User: The target is Protein CbbY from Bacteroidales.

Target sequence: MVSRSKPDPEGYLLGAKEIGLSADDCVVVEDSLQGLRAGKAAGAKVIGIATTLSRKEIEADADIVFDSISDVTTEILRNI

Starting minibinder: MKKKYLKRTFDVDENGRMHFVSSEEIEKSDIDKSSSPRLIPSEDGRPFFGIVKIDDEENKLYISGFYYQ

In silico complex, binder last:
């Protein structure tokens, strides 16, 4: 089904469509540059996780950055 | 490419942090689309496409969706 790899947004667009959503109503959580860029290209909000790469390396490609996924709270998910 | 549909349950602590409780296999029709839509990345680099439902009364969060096997 998916024929184009990240940073192309196709995977995120098709995944959202599969569950009846528009990607621009969605939030992507990613720790890789290619994944962050794919999420942005799909029109989604992008949470970046600075585990493999530093905050400085990923902040330009994310809407918000955390050092760990455990720092993503329910309040963040509601408000982004 | 095969899809696997799961419902993941999390406890939400007093700081709003999520702690994994369980995962159960579901059917696509079991996904509650009335919930707030969210996409969550996979734990192993495989994206999980899910819809988030927050239950403040029970201090639970559910993510129902799928990943490609």
């Amino acid at each position: 089904m998916v024929s184009r790899s990240k940073p192309d947004p196709e995977g995120y667009l098709l995944g959202a469509k599969e569950i009846g959503l528009s990607a621009d109503d969605c939030v992507v959580v990613e720790d890789s540059l290619q994944g962050l860029r794919a999420g942005k290209a799909a029109g989604a909000k992008v949470i970046g996780i600075a585990t493999t790469l530093s905050r400085k390396e990923i902040e330009a490609d994310a809407d918000i950055v955390f050092d760990s996924i455990s720092d993503v709270t329910t309040e963040i998910l509601r408000n982004i | 490419m095969k899809k696997k549909y799961l419902k993941r349950t999390f406890d939400v602590d007093e700081n709003g942090r999520m702690h994994f409780v369980s995962s159960e296999e579901i059917e696509k029709s079991d996904i509650d689309k009335s919930s707030s839509p969210r996409l969550i990345p996979s734990e192993d680099g495989r994206p999980f496409f899910g819809i988030v439902k927050i239950d403040d009364e029970e201090n639970k969060l559910y993510i129902s969706g799928f990943y490609y096997q």

Reply: Every structure and outcome here is a computational prediction, with no experiment to confirm it.

User: What does Arg38Lys, in a binder loop, do?

Reply: Computed binding stays about level. Arginine rests against target Val27 and hydrogen-bonds to the Leu77 backbone, while lysine simply leans on Leu77, so that bond seems dispensable. The starting sequence remains the parent, the best design so far.

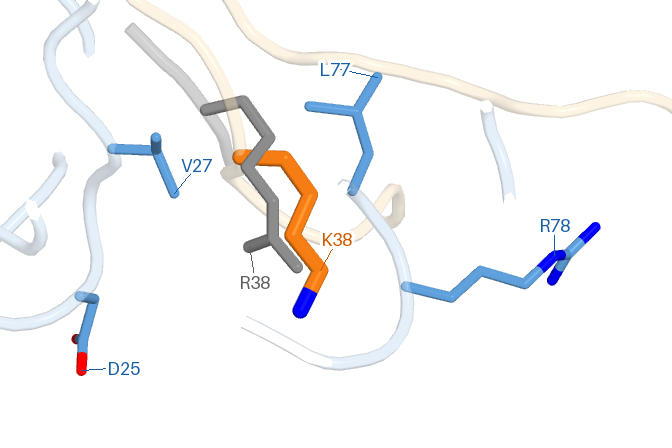
Arg38Lys, with the old side chain gray, the new one orange and target residues, including Val27 and Leu77, blue. Throughout, dashed lines are the polar contacts of just the one model drawn; the text counts only contacts that most of the models share.

User: And Arg38Lys with Pro41Leu, Phe49Ile and Lys53Tyr?

Reply: Again, computed binding hardly moves. Binder Lys38 pairs its backbone with target Val27, and Leu41 keeps proline's contact with target Val29. Ile49 trades target Gly11 and Tyr12 for Ile19, while position 53 makes no lasting contact either way. None is carried forward.

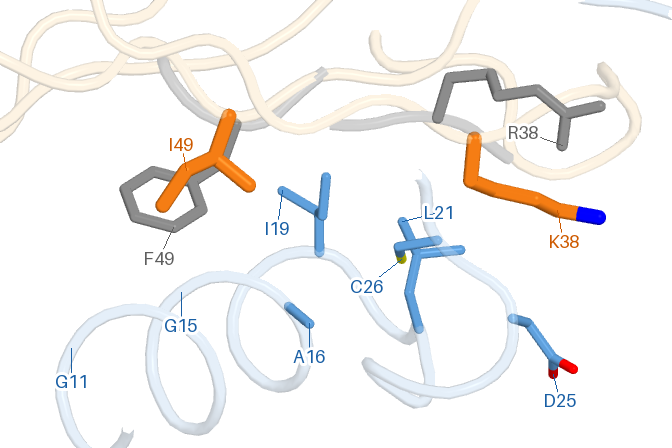
Arg38Lys and Phe49Ile near target Gly15, Ile19, Leu21 and Cys26.

User: What about Phe66His, in strand 6?

Reply: It is a poorer predicted binder. Phenylalanine covers target Gly15, Glu18 and Ile19 on a helix. Histidine hydrogen-bonds to the Gly15 backbone but loses Ile19, and binder Lys3 loses its salt bridge to target Glu18. This patch may prefer a nonpolar ring.

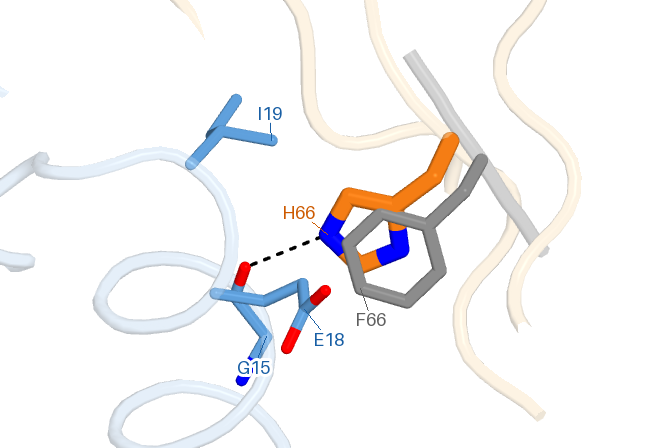
Phe66His beside target Gly15, Glu18 and Ile19.

User: Lys28Arg with Phe49Leu?

Reply: Computed binding goes down. Arginine preserves lysine's bonds to target Glu18, whereas leucine holds target Tyr12 and Gly15 but no longer reaches Gly11. Reduced helix coverage could be responsible, though the replacements are not separated.

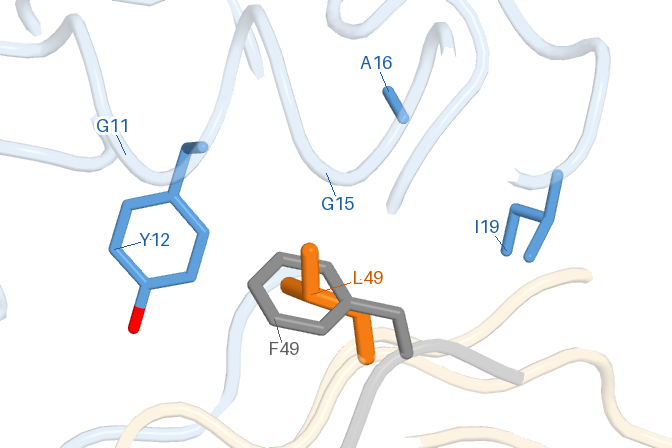
Phe49Leu near target Gly11, Tyr12 and Gly15.

User: How do Gly16Tyr, Ile40Trp, Phe49Met and Asp56Gln fare together?

Reply: This design is a far poorer predicted binder. In the parent, Gly16 pairs with the target Thr74 backbone and Asp56 forms a salt bridge with target Arg78. The variant cannot be placed reliably on the target, so its contacts offer no explanation.

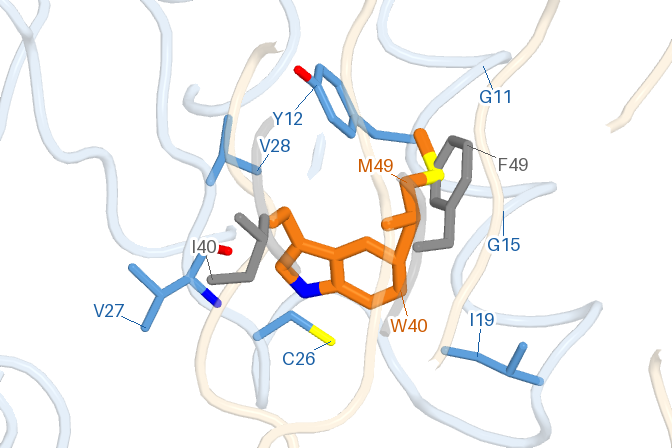
Ile40Trp and Phe49Met with target Tyr12, Gly15 and Val27.

User: Pro47Val and Asp56Glu, both in loops?

Reply: Computed binding falls. Glutamate keeps the salt bridge to target Arg78, and valine, like proline, only grazes the region around target Tyr12. The contacts leave the drop unexplained.

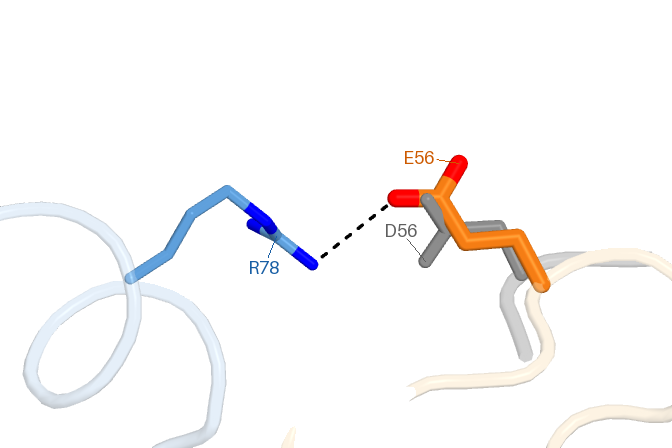
Asp56Glu beside target Arg78.

User: What does Leu39Lys do in strand 3?

Reply: It makes a poorer predicted binder. Backbone pairing with target Val27 survives, but the side chain moves from target Cys26 to Tyr12. A charged group probably suits leucine's largely nonpolar site less well.

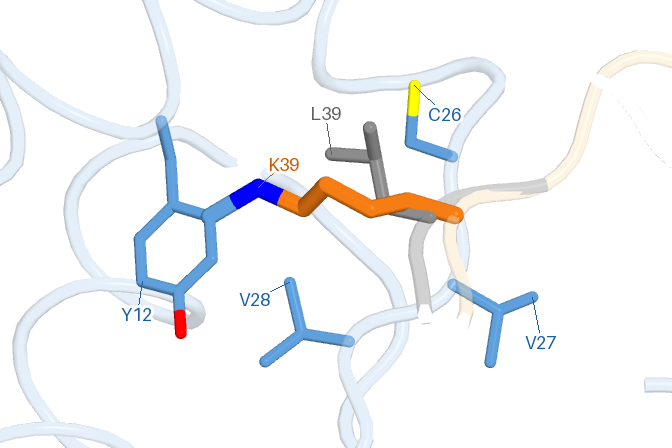
Leu39Lys among target Tyr12, Cys26 and Val27.

User: Arg38Val with Phe49Leu?

Reply: Computed binding goes down. Valine touches target Leu77 without arginine's hydrogen bond, and Leu49 again misses target Gly11. Both designs containing Phe49Leu decline, which casts suspicion on it without isolating it.

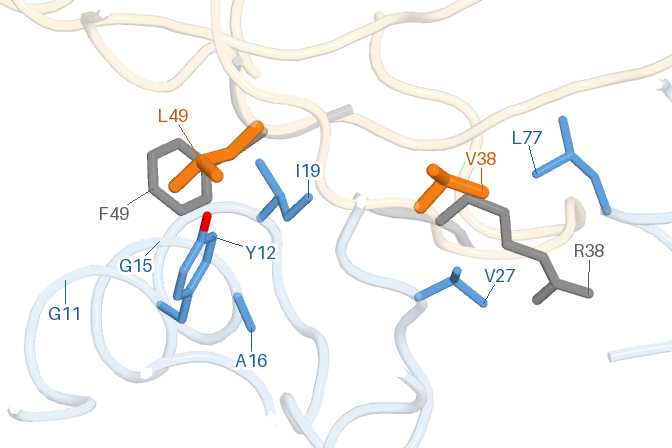
Phe49Leu and Arg38Val with target Tyr12, Gly15, Val27 and Leu77.

User: Met18Gln and Pro41Ile, in strands 2 and 3?

Reply: Computed binding goes up, and this becomes the parent. Glutamine exchanges methionine's packing against target Thr74 and Leu77 for a hydrogen bond to the Val72 backbone. Binder position 41 shifts from target Val29 to Ile69. Isoleucine also has the backbone NH that proline lacks, which may favor strand pairing, but either replacement could drive the gain.

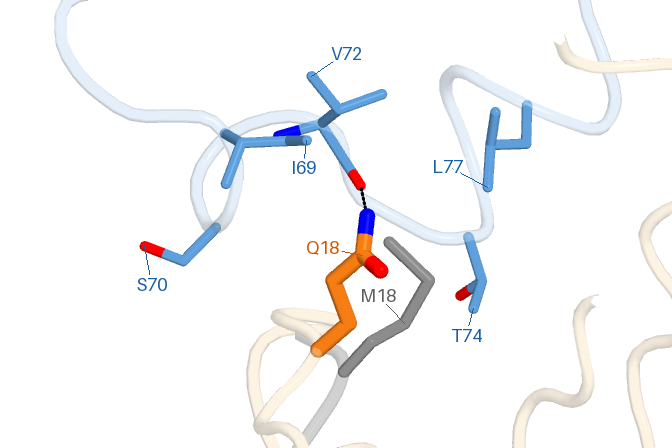
Met18Gln near target Val72, Thr74 and Leu77.

User: What about Lys33Glu and Asp56Arg in the loops?

Reply: The pair gives a poorer predicted binder. Binder position 33 still touches target Ile19, but position 56 now sets a positive charge beside target Arg78. Turning a salt bridge into repulsion is a plausible cause.

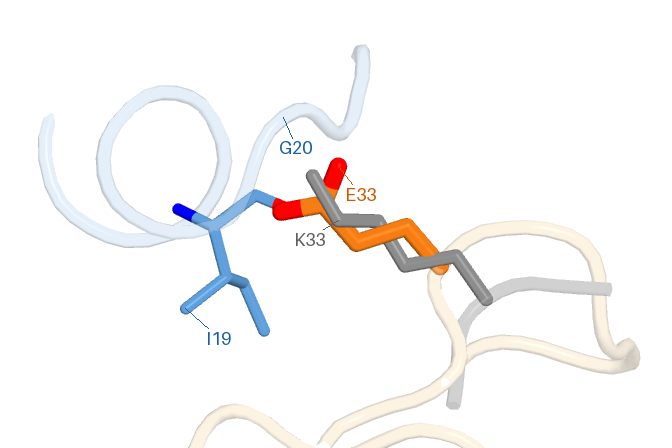
Lys33Glu beside target Ile19 and Gly20.

User: Asn15Glu, Glu43Asp, Val52Leu and Asn59Lys?

Reply: This is a better predicted binder, and all four enter the parent. Binder Glu43 has no stable partner, but the shorter Asp43 forms a salt bridge with target Lys6, hydrogen-bonds to Tyr12 and pairs backbones with Val29, despite the nearby negative Glu30. Binder Leu52 settles against target Leu77, which valine only brushes. Positions 15 and 59 make little or no contact, so Asp43 and Leu52 are the likelier contributors.

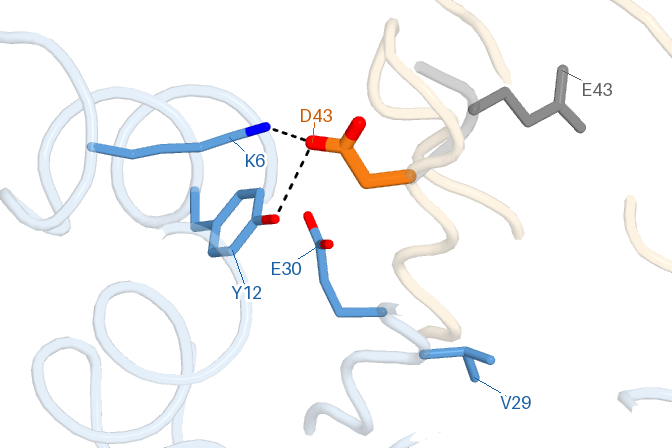
Glu43Asp among target Lys6, Tyr12, Val29 and Glu30.

User: How does Ile51Arg, in strand 4, fare?

Reply: Computed binding drops. Arginine retains isoleucine's contacts with target Ile19 and Leu21 and adds hydrogen bonds to the Ile19 and Gly20 backbones. However, binder Lys33 loses its own bond to Ile19, and a charge on this nonpolar patch may cost more than the new bonds return.

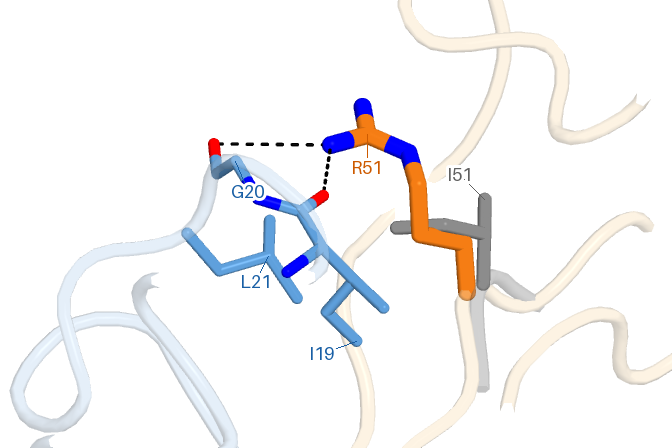
Ile51Arg beside target Ile19, Gly20 and Leu21.

User: Ile54Tyr, on the same strand?

Reply: The result is a poorer predicted binder. Both side chains lie against target Thr74 and Arg78, but binder Arg17 and Gln18 now lose target Ser70. The bulky ring may displace strand 2.

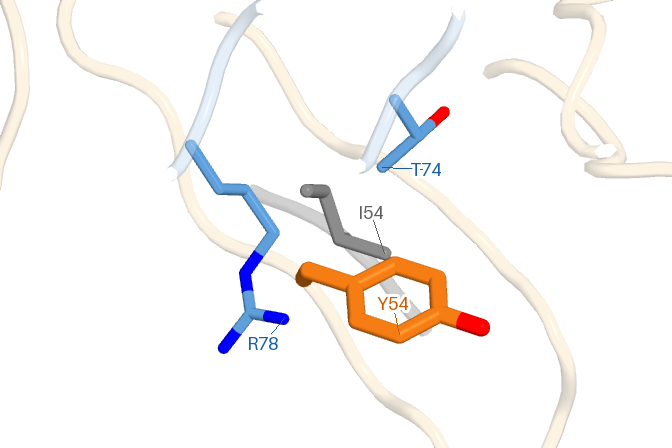
Ile54Tyr against target Thr74 and Arg78.

User: And Ile54Met?

Reply: Computed binding goes down here too. Methionine additionally reaches target Leu77, yet binder Asp43 loses its hydrogen bond to target Tyr12. Taken with tyrosine, this suggests that compact, branched isoleucine fits better.

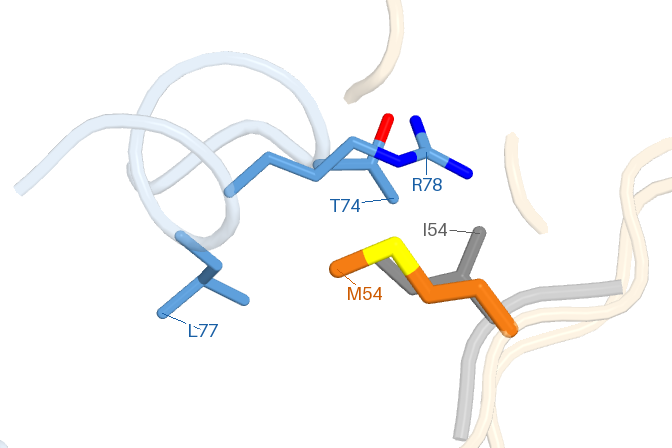
Ile54Met with target Thr74, Leu77 and Arg78.

User: Leu39Phe with Asp43Ser?

Reply: They make a poorer predicted binder. Phenylalanine leaves leucine's site on target Ala16, Ile19 and Cys26 for Val27 and Leu77, and serine keeps none of aspartate's contacts. Both positions lose their backbone pairing, suggesting that strand 3 slips out of place.

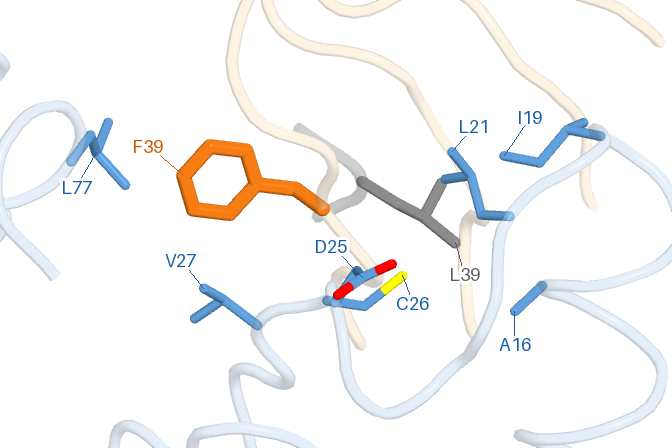
Leu39Phe near target Ala16, Ile19, Cys26, Val27 and Leu77.

User: What does Tyr68Thr do in strand 6?

Reply: Computed binding falls sharply. Tyrosine only skims target Leu14, Gly15 and Glu18, and threonine makes no persistent contact. Elsewhere, binder Gln18 and Arg38 lose hydrogen bonds to target Ser70 and Leu77, respectively, but the contacts do not account for so large a drop.

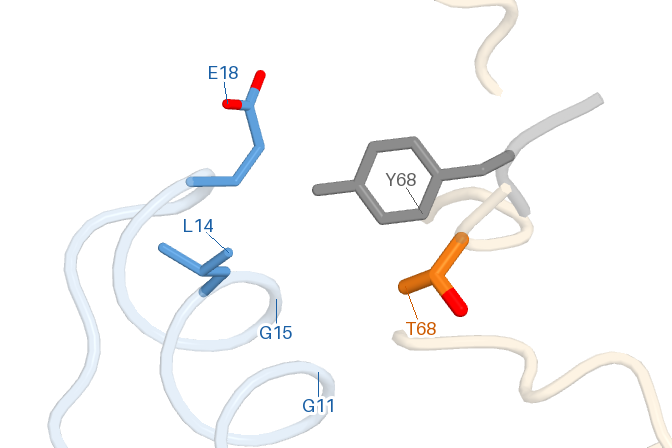
Tyr68Thr near target Leu14, Gly15 and Glu18.

User: Ser42Ile, in strand 3?

Reply: It is a better predicted binder and becomes the parent. Serine scarcely reaches target Val29, whereas isoleucine packs against it, plausibly burying nonpolar surface while favoring a strand shape. Binder Leu39 also gains target Leu21, and Gln18 moves its hydrogen bonding from target Ser70 and Val72 to Ile69.

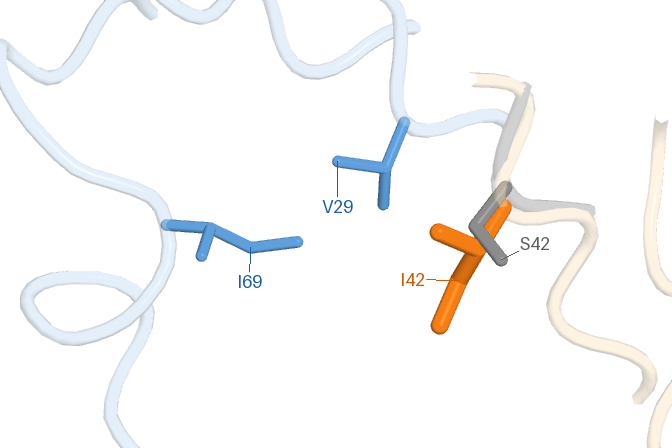
Ser42Ile with target Val29 and Ile69.

User: Gln18Leu, Lys33Ile, Ile40Arg and Phe66Ile?

Reply: Computed binding goes down steeply. Binder Leu18 and Ile33 cannot make their predecessors' side-chain hydrogen bonds to the target Ile69 and Ile19 backbones, and Ile66 loses target Gly15. Binder Arg40 adds bonds to the target Leu77 and Arg78 backbones, apparently without compensating. No single replacement can be blamed.

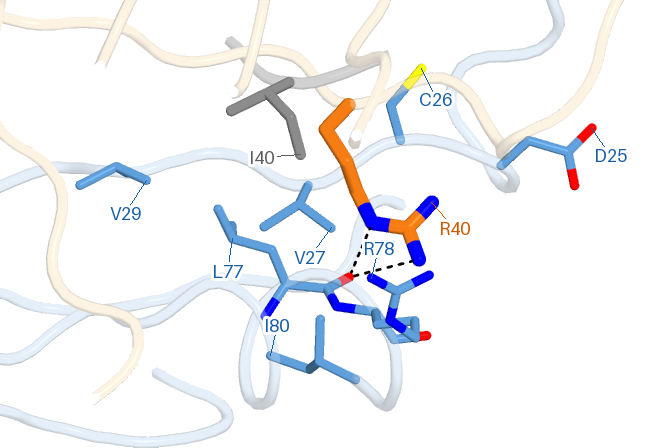
Ile40Arg near target Val27, Leu77 and Arg78.

User: Gln18Leu, Leu39Phe, Asp43Ser and Ile54Phe?

Reply: That design is a poorer predicted binder. Strand 3 stays paired this time, but Phe39 loses target Ala16 and Ile19, and Ser43 offers hydrogen bonds in place of the salt bridge to target Lys6. Binder Leu18 gives up the bond to target Ile69, while Phe54 adds target Leu77. Any of these could contribute.

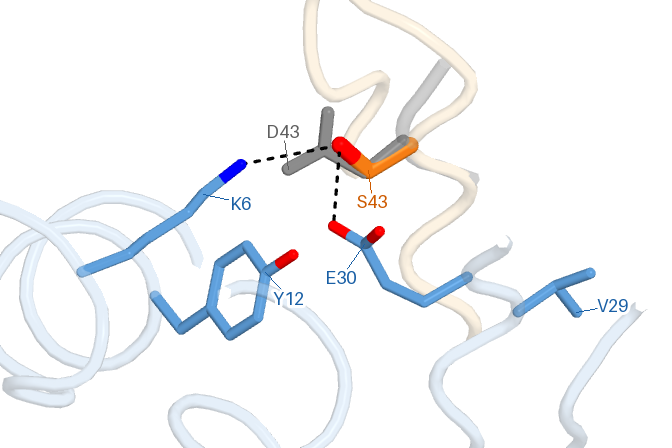
Asp43Ser among target Lys6, Tyr12, Val29 and Glu30.

User: Which design comes out best, and what does this target want?

Reply: The best carries Asn15Glu, Met18Gln, Pro41Ile, Ser42Ile, Glu43Asp, Val52Leu and Asn59Lys, and is a far better predicted binder than the start.

Final sequence: MKKKYLKRTFDVDEEGRQHFVSSEEIEKSDIDKSSSPRLIIIDDGRPFFGILKIDDEEKKLYISGFYYQ

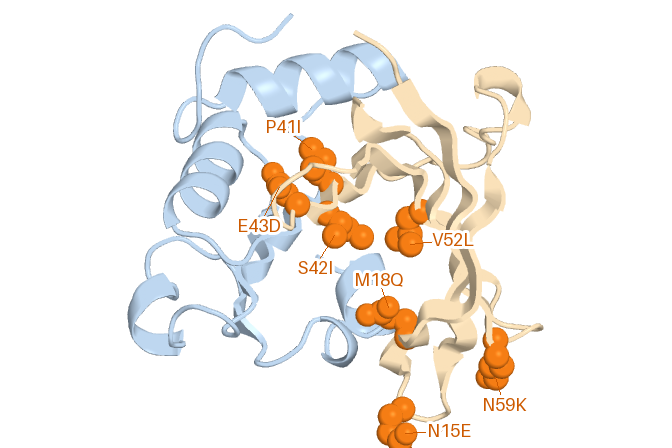
The final complex, with the target pale blue, the binder pale orange and side chains that differ from the start as orange spheres.

The predictions favor a binder strand that pairs with the backbone of target Val27 and Val29. It carries aliphatic side chains, Leu39 and Ile40 through Ile42, followed by Asp43 to meet target Lys6 and Tyr12.

Beside that strand, they favor nonpolar cover for two helices. Binder Phe49, Ile51 and Phe66 cover the target surface from Tyr12 to Leu21, while binder Leu52 and Ile54 meet target Thr74, Leu77 and Arg78. Polar groups complete the modelled interface: binder Gln18 and Lys33 bond to the target backbone, Lys3 and Lys28 pair with target Glu18, and Asp56 with target Arg78. Several of these preferences rest on combined replacements or contacts alone.

Binder position 38 tolerates lysine, but the predictions argue against positive charge at 39, 51 or 56, histidine at 66, and tyrosine or methionine at 54. They also favor keeping Tyr68, however slight its contacts appear.